Designing a minibinder against ribonuclease P protein component 4

A tyrosine sits on one of the target's helices, offering an aromatic ring for packing and a hydroxyl for hydrogen bonding. Near it lie positively charged side chains and a sheet with a nonpolar face. The target is ribonuclease P protein component 4 from Thermoprotei, and our binder has 64 residues in three helices. Every structure and every effect on binding here is computed, not measured.

The target sequence: MVHLYKQALSRLRKGEKDLARRYIEIIIDISRRTRVKPPRYIKRGFCKKCHIPLIPGLTARVRIQSEGKGSRVVVTCLECGWIKRYMIKARRQES

The starting binder: QDEREVERIVENLLEGDDDGIWIAYMVGQAALLRARRRGRLSPESSLVRVARRAREKFLEKLDN

That tyrosine is the target's Y41, and binder D18 grazes it. Next door, D19 forms salt bridges with target R40 and R44, while I9 in helix 1 rests on target I64 and I88. E60 has no lasting contact. With I9V, D18P, D19P and E60R, would the binder hold on more firmly? Yes, in the prediction, and this becomes the current lead. V9 keeps only target I64, and the other new residues make no steady contact. Prolines may steady the start of helix 2, but the contacts do not explain the gain.

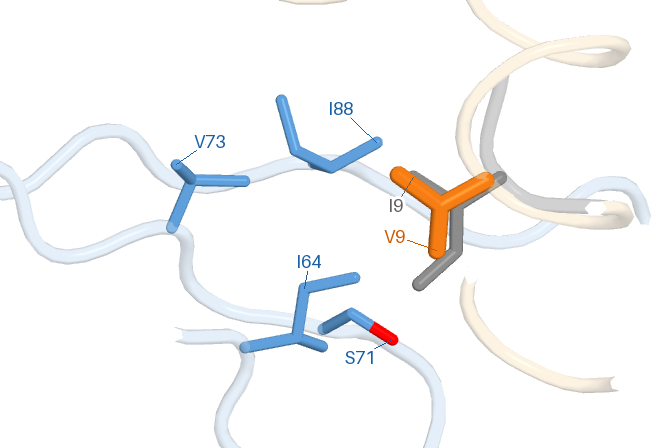
I9V beside target I64, S71, V73 and I88, with the old side chain gray, the new one orange and target residues blue. In every panel, a dashed line is a polar contact in that particular model; a bond that most other predictions lack is treated as absent in the text.

In helix 2, M26 lies against target L54, P56 and V62, and V27 against target I64 and V73. N12 hydrogen-bonds to the backbone of target K89, and K61 leans on target Y41. Should we expect N12Q, M26L, V27Q and K61L to leave binding intact, or change it? Predicted binding changes greatly for the worse, with no reliable placement of the binder. A polar glutamine on the nonpolar sheet is one plausible cause.

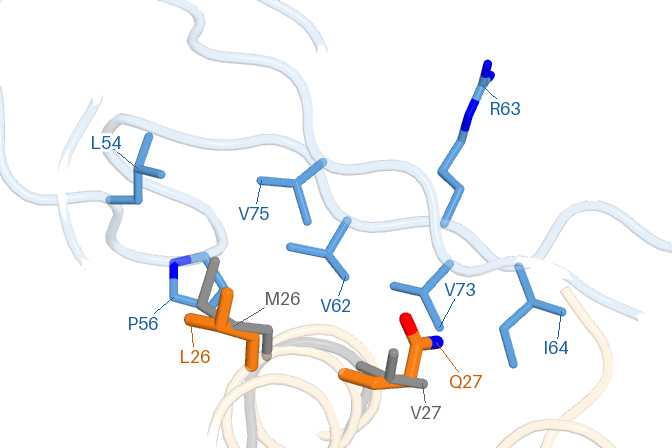
M26L and V27Q with target L54, P56, V62, I64 and V73.

What is the consequence of I23L, Q29E and D63N? Beforehand, I23 touches target V73, Y86 and I88, Q29 touches target P56, and D63 pairs with target K6. Modelled binding is enhanced, and all three edits join the current lead. L23 keeps target V73 and Y86, E29 stays on target P56, and N63 trades the salt bridge for a hydrogen bond. Leucine suits a helix better than isoleucine, which may help, though no edit can be credited alone.

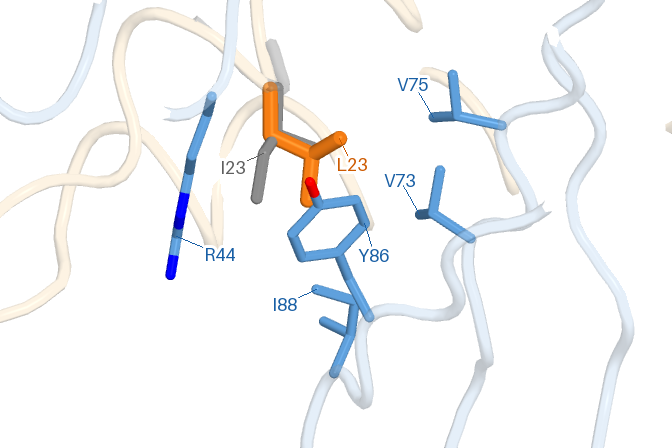
I23L with target R44, V73, V75, Y86 and I88.

Now N12 skims target I88, K89 and R91, V27 and E29 sit as before, and L62 in helix 3 meets target Y5, K6 and Y41. Would N12Y, V27W, E29A and L62Y give a firmer hold? No, the predicted hold is far weaker, and the binder's position is too uncertain to read contacts from. The added aromatic rings may be too bulky, particularly the one replacing a small valine.

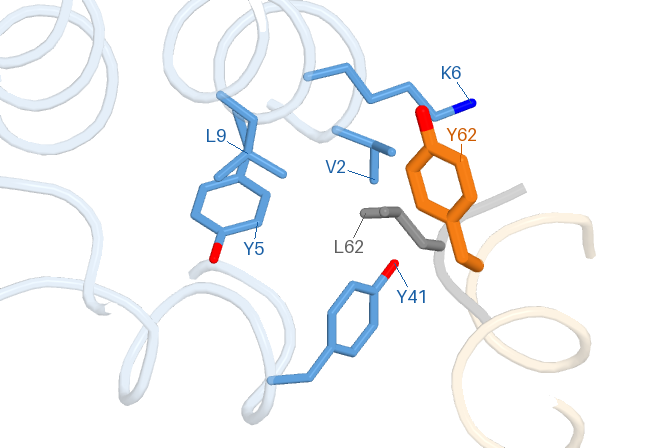
L62Y, laid onto the earlier design's pose, with target V2, Y5, K6, L9 and Y41.

K61 lies against target Y41 and also hydrogen-bonds to it through the binder's backbone. Does K61I leave binding as it is, or change it? It changes computed binding for the better and is carried forward. I61 stays on the tyrosine without the hydrogen bond. Nearby, D17 gains a salt bridge to target R40, P19 settles against that arginine, and P18 meets target Y41 as W22 leaves it. This edit stands alone, so it earns the credit, probably because a nonpolar side chain suits the ring and lets its neighbours shift.

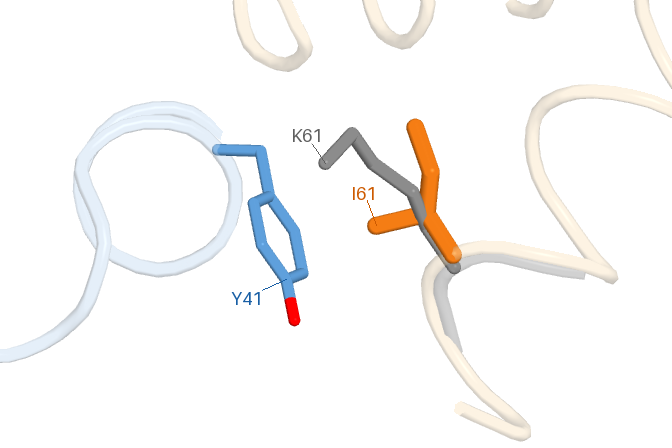
K61I with target Y41.

E5 touches target I64 and hydrogen-bonds to target S71, R8 has no stable partner, and both M26 and A30 cover target V62. How would we sum up E5H, R8Y, M26N and A30M? Predicted binding is sharply reduced, and no trustworthy arrangement emerges. Asparagine may cover the nonpolar patch poorly, and methionine may not fit where alanine does.

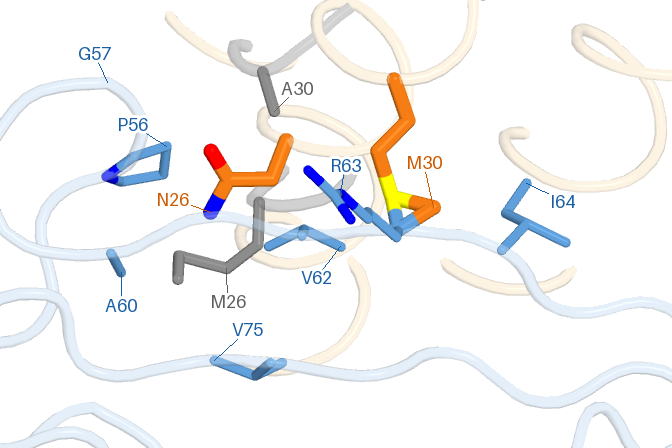
M26N and A30M with target P56, G57, A60, V62 and I64.

Would the binder grip more tightly with E5Q, P19L, F58E and N63I? E5 bonds to target S71, P19 rests on target R40 and R44, F58 on target Y41, and N63 bonds to target K6. No, the modelled grip is much looser. Q5 switches to target S66, L19 lies on target R44 and Y86, and I63 hardly reaches the lysine. E58 makes no lasting contact and P18 also leaves target Y41, so uncovering that ring is a likely cost.

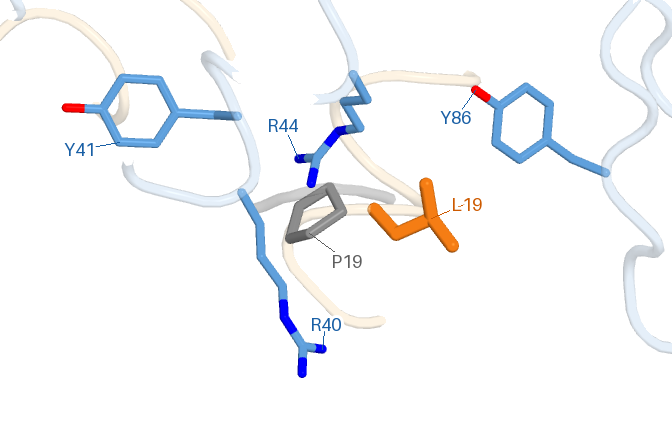
P19L with target R40, Y41, R44 and Y86.

W22 spreads over target R44, G45 and Y86, V27 sits on target I64 and V73, and R8 and R37 have no steady partners. Should R8Y, W22L, V27L and R37N preserve binding or alter it? They alter the prediction, much for the worse. Y8 finds target R91, but L22 reaches only target Y41 and R44. L27 lies on target V62, R63 and I64, and both it and L23 lose target V73. Shrinking one side chain while enlarging another seems to unseat helix 2.

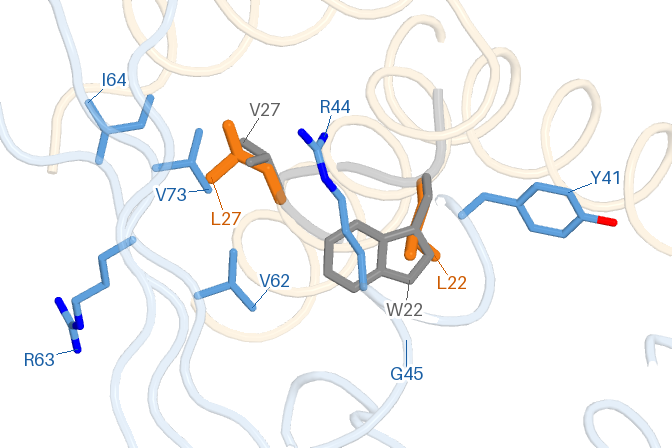
W22L and V27L with target Y41, R44, G45, V62, I64 and V73.

L33 only brushes target P56 and G57. What does L33I do to binding? It is essentially unaltered in the model, so the current lead stays. Isoleucine brushes the same loop, presumably too lightly for its branching to matter.

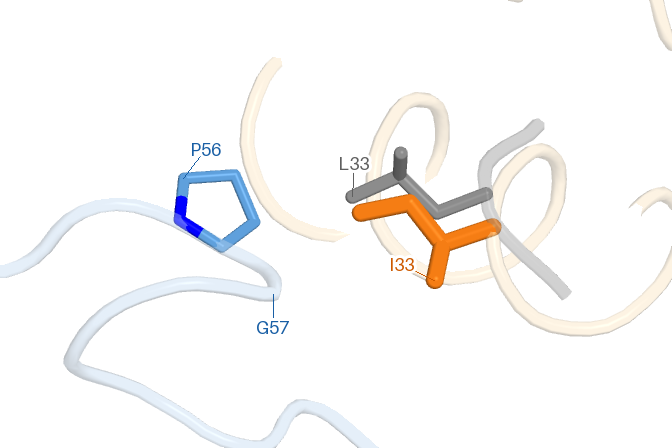
L33I with target P56 and G57.

E3, early in helix 1, has no regular contact with the target. Would E3D make the hold firmer? No, it is predicted to be about as firm as before, and the edit is not kept. Aspartate carries the same charge and likewise finds no partner.

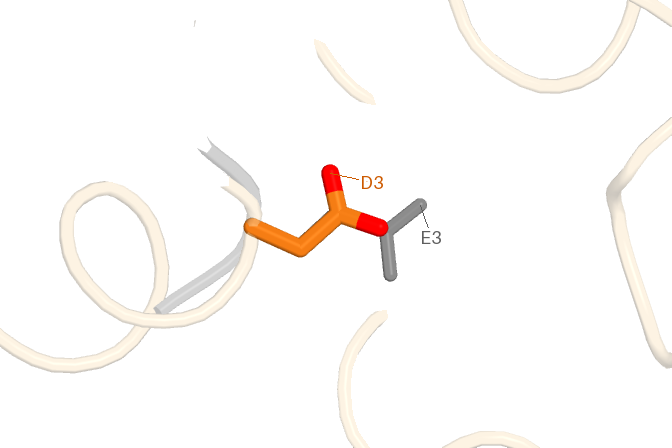
E3D, with no target residue close enough to be drawn.

In this round, loop residue D17 starts out paired with target R40, A30 touches target V62, R34 bonds to that valine's backbone, and N63 bonds to target K6. Do D17Y, A30T, R34N and N63D leave binding intact, or change it? Computed binding changes for the worse. T30 keeps its contact and D63 restores a salt bridge, but Y17 and N34 engage nothing steadily. Losing the polar links of D17 and R34 may be the cost.

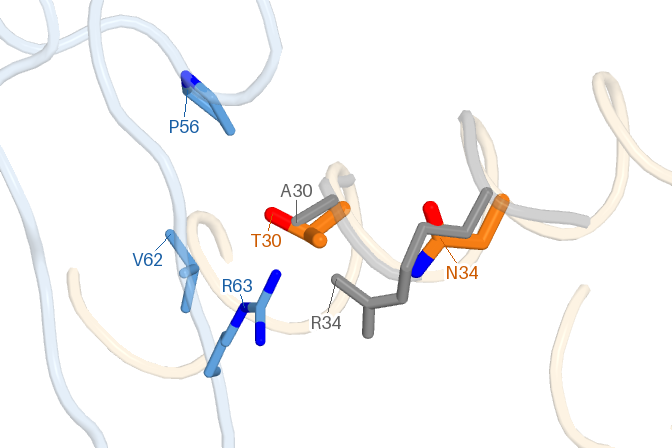
A30T and R34N with target P56, V62 and R63.

What follows from E15R, D17G, P19S and A30S? E15 has no steady partner, D17 and P19 both engage target R40, and A30 faces target V62. Predicted binding is reduced. S19 touches target R40, Y41 and R44, and S30 stays on the valine, but the salt bridge of D17 and the backbone bond of P19 to target R44 are gone. Glycine and serine could also loosen the entry to helix 2.

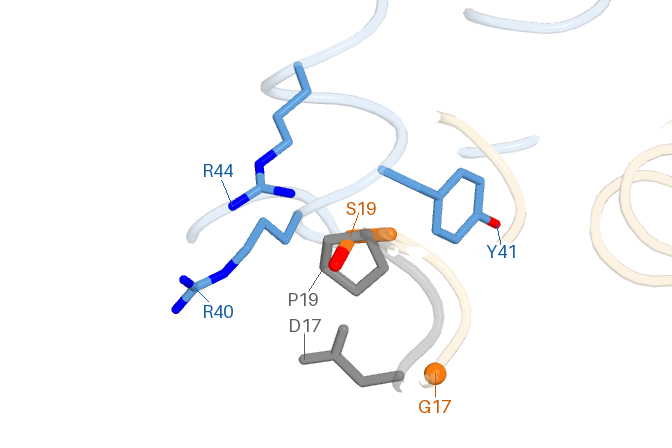
P19S and D17G with target R40, Y41 and R44.

Return to N12 and its hydrogen bond to the backbone of target K89. Would N12E hold the target more firmly? No, about equally in the model, and the current lead is retained. E12 forms a salt bridge with target R91 instead, apparently an even exchange.

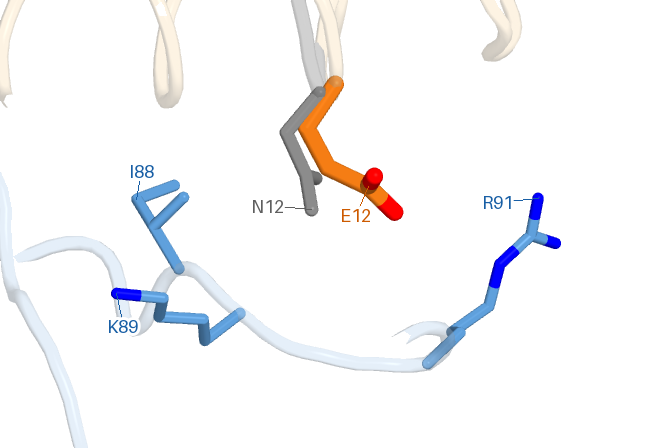
N12E with target I88, K89 and R91.

G20, in helix 2, comes just within reach of target R44. Should we expect G20S to change binding or leave it intact? It leaves predicted binding intact and is not adopted. Serine makes the same glancing contact, so its hydroxyl seems to add little.

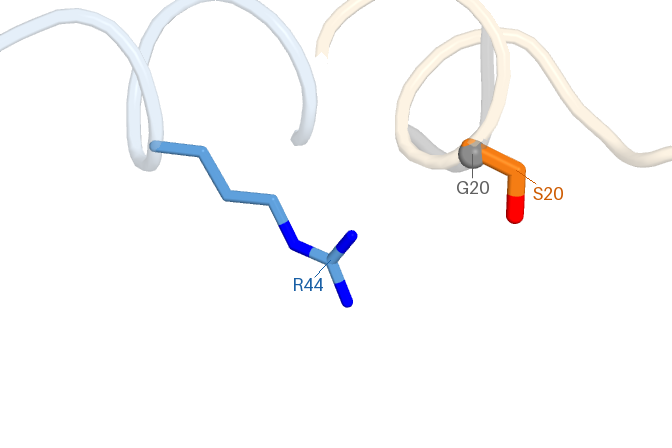
G20S with target R44.

V6 rests on target I64, N12 bonds to target K89, A30 meets target V62, and L33 skims target P56 and G57. What is the net effect of V6A, N12R, A30S and L33I? Modelled binding falls. R12 lies on target I88 and S30 adds a bond to the backbone of target V62, but A6 nearly loses target I64, and D17 parts from target R40. Since L33I alone is neutral, suspicion falls on the others, perhaps on the thinner packing at position 6.

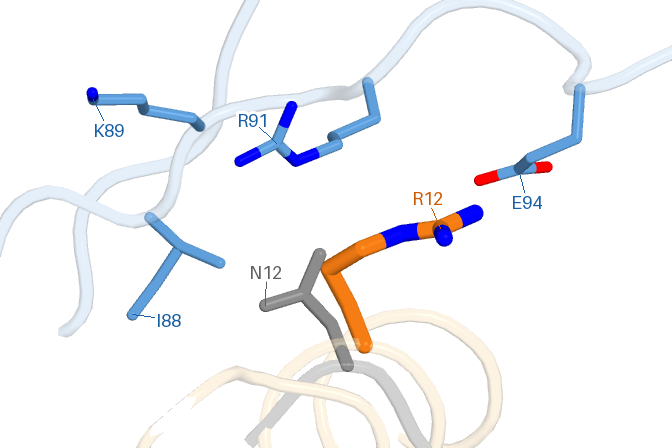
N12R with target I88, K89, R91 and E94.

Would R8I, N12Q, E29D and L62V tighten the association? R8 is unpartnered, N12 bonds to target K89, E29 touches target P56, and L62 lies against target Y5 and Y41. No, it is predicted to be far weaker. Q12 and D29 preserve the old contacts and I8 makes none, but V62 leaves both tyrosines for target K6. Valine may simply be too short for those rings.

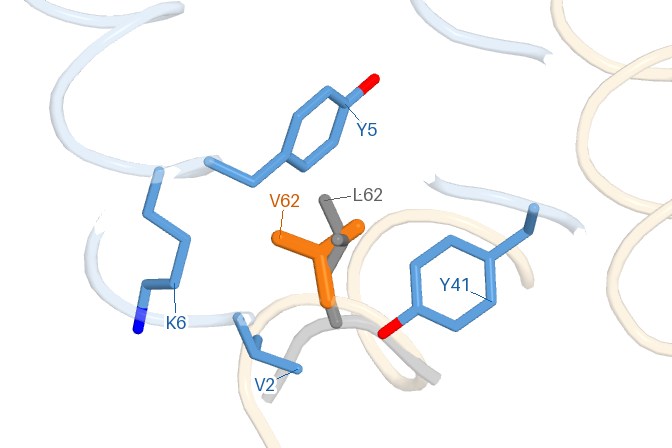
L62V with target V2, Y5, K6 and Y41.

V9 touches target I64, N12 bonds to target K89, P19 rests on target R40 and R44, and the binder's loop residue E44 has no lasting contact. Do V9I, N12Y, P19D and E44D maintain binding or shift it? They shift the prediction far downward. I9 adds target S71 and I88, Y12 lies along target I88, K89 and A90, and D19 pairs with target R40. Meanwhile D17 loses that arginine and P18 loses target Y41. Disturbing the start of helix 2 may outweigh the added packing, though the contacts leave the size of the drop unexplained.

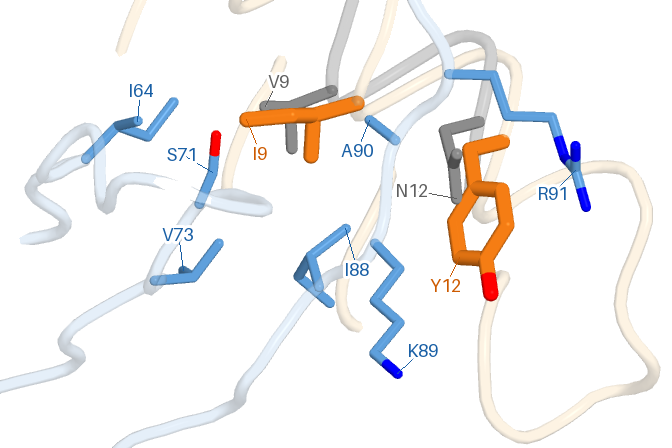
V9I and N12Y with target I64, S71, I88, K89 and A90.

The best design is therefore the one from the fifth round, which carries I9V, D18P, D19P, I23L, Q29E, E60R, K61I and D63N. It is predicted to bind far better than the start, with a confidently modelled interface.

Its sequence: QDEREVERVVENLLEGDPPGIWLAYMVGEAALLRARRRGRLSPESSLVRVARRAREKFLRILNN

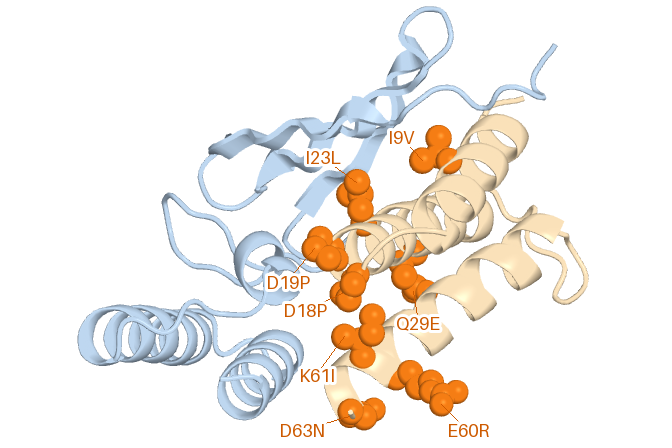
The whole final complex, with the target pale blue, the binder pale orange and side chains that differ from the start as orange spheres.

So what does this target want? The predictions favor nonpolar cover for its sheet and adjoining loop: binder V6, V9 and L13 over target I64 and I88, and binder W22, L23, M26, V27 and a small A30 running from target Y86 to P56. Around target Y41 they favor binder P18, F58, I61 and L62, with isoleucine at 61 the only gain traced to a single edit. At the edges they favor an acidic D17 and a rigid P19 by target R40, and hydrogen bonds from binder R34 and N63.

Binder positions 3, 12, 20 and 33 accept the modest single edits tried, without predicted benefit. The predictions argue against polar side chains at 26, 27 or 58, extra bulk at 27 or 30, smaller ones at 6, 22 or 62, and replacing D17 or P19, although each of these warnings rests on edits made in groups.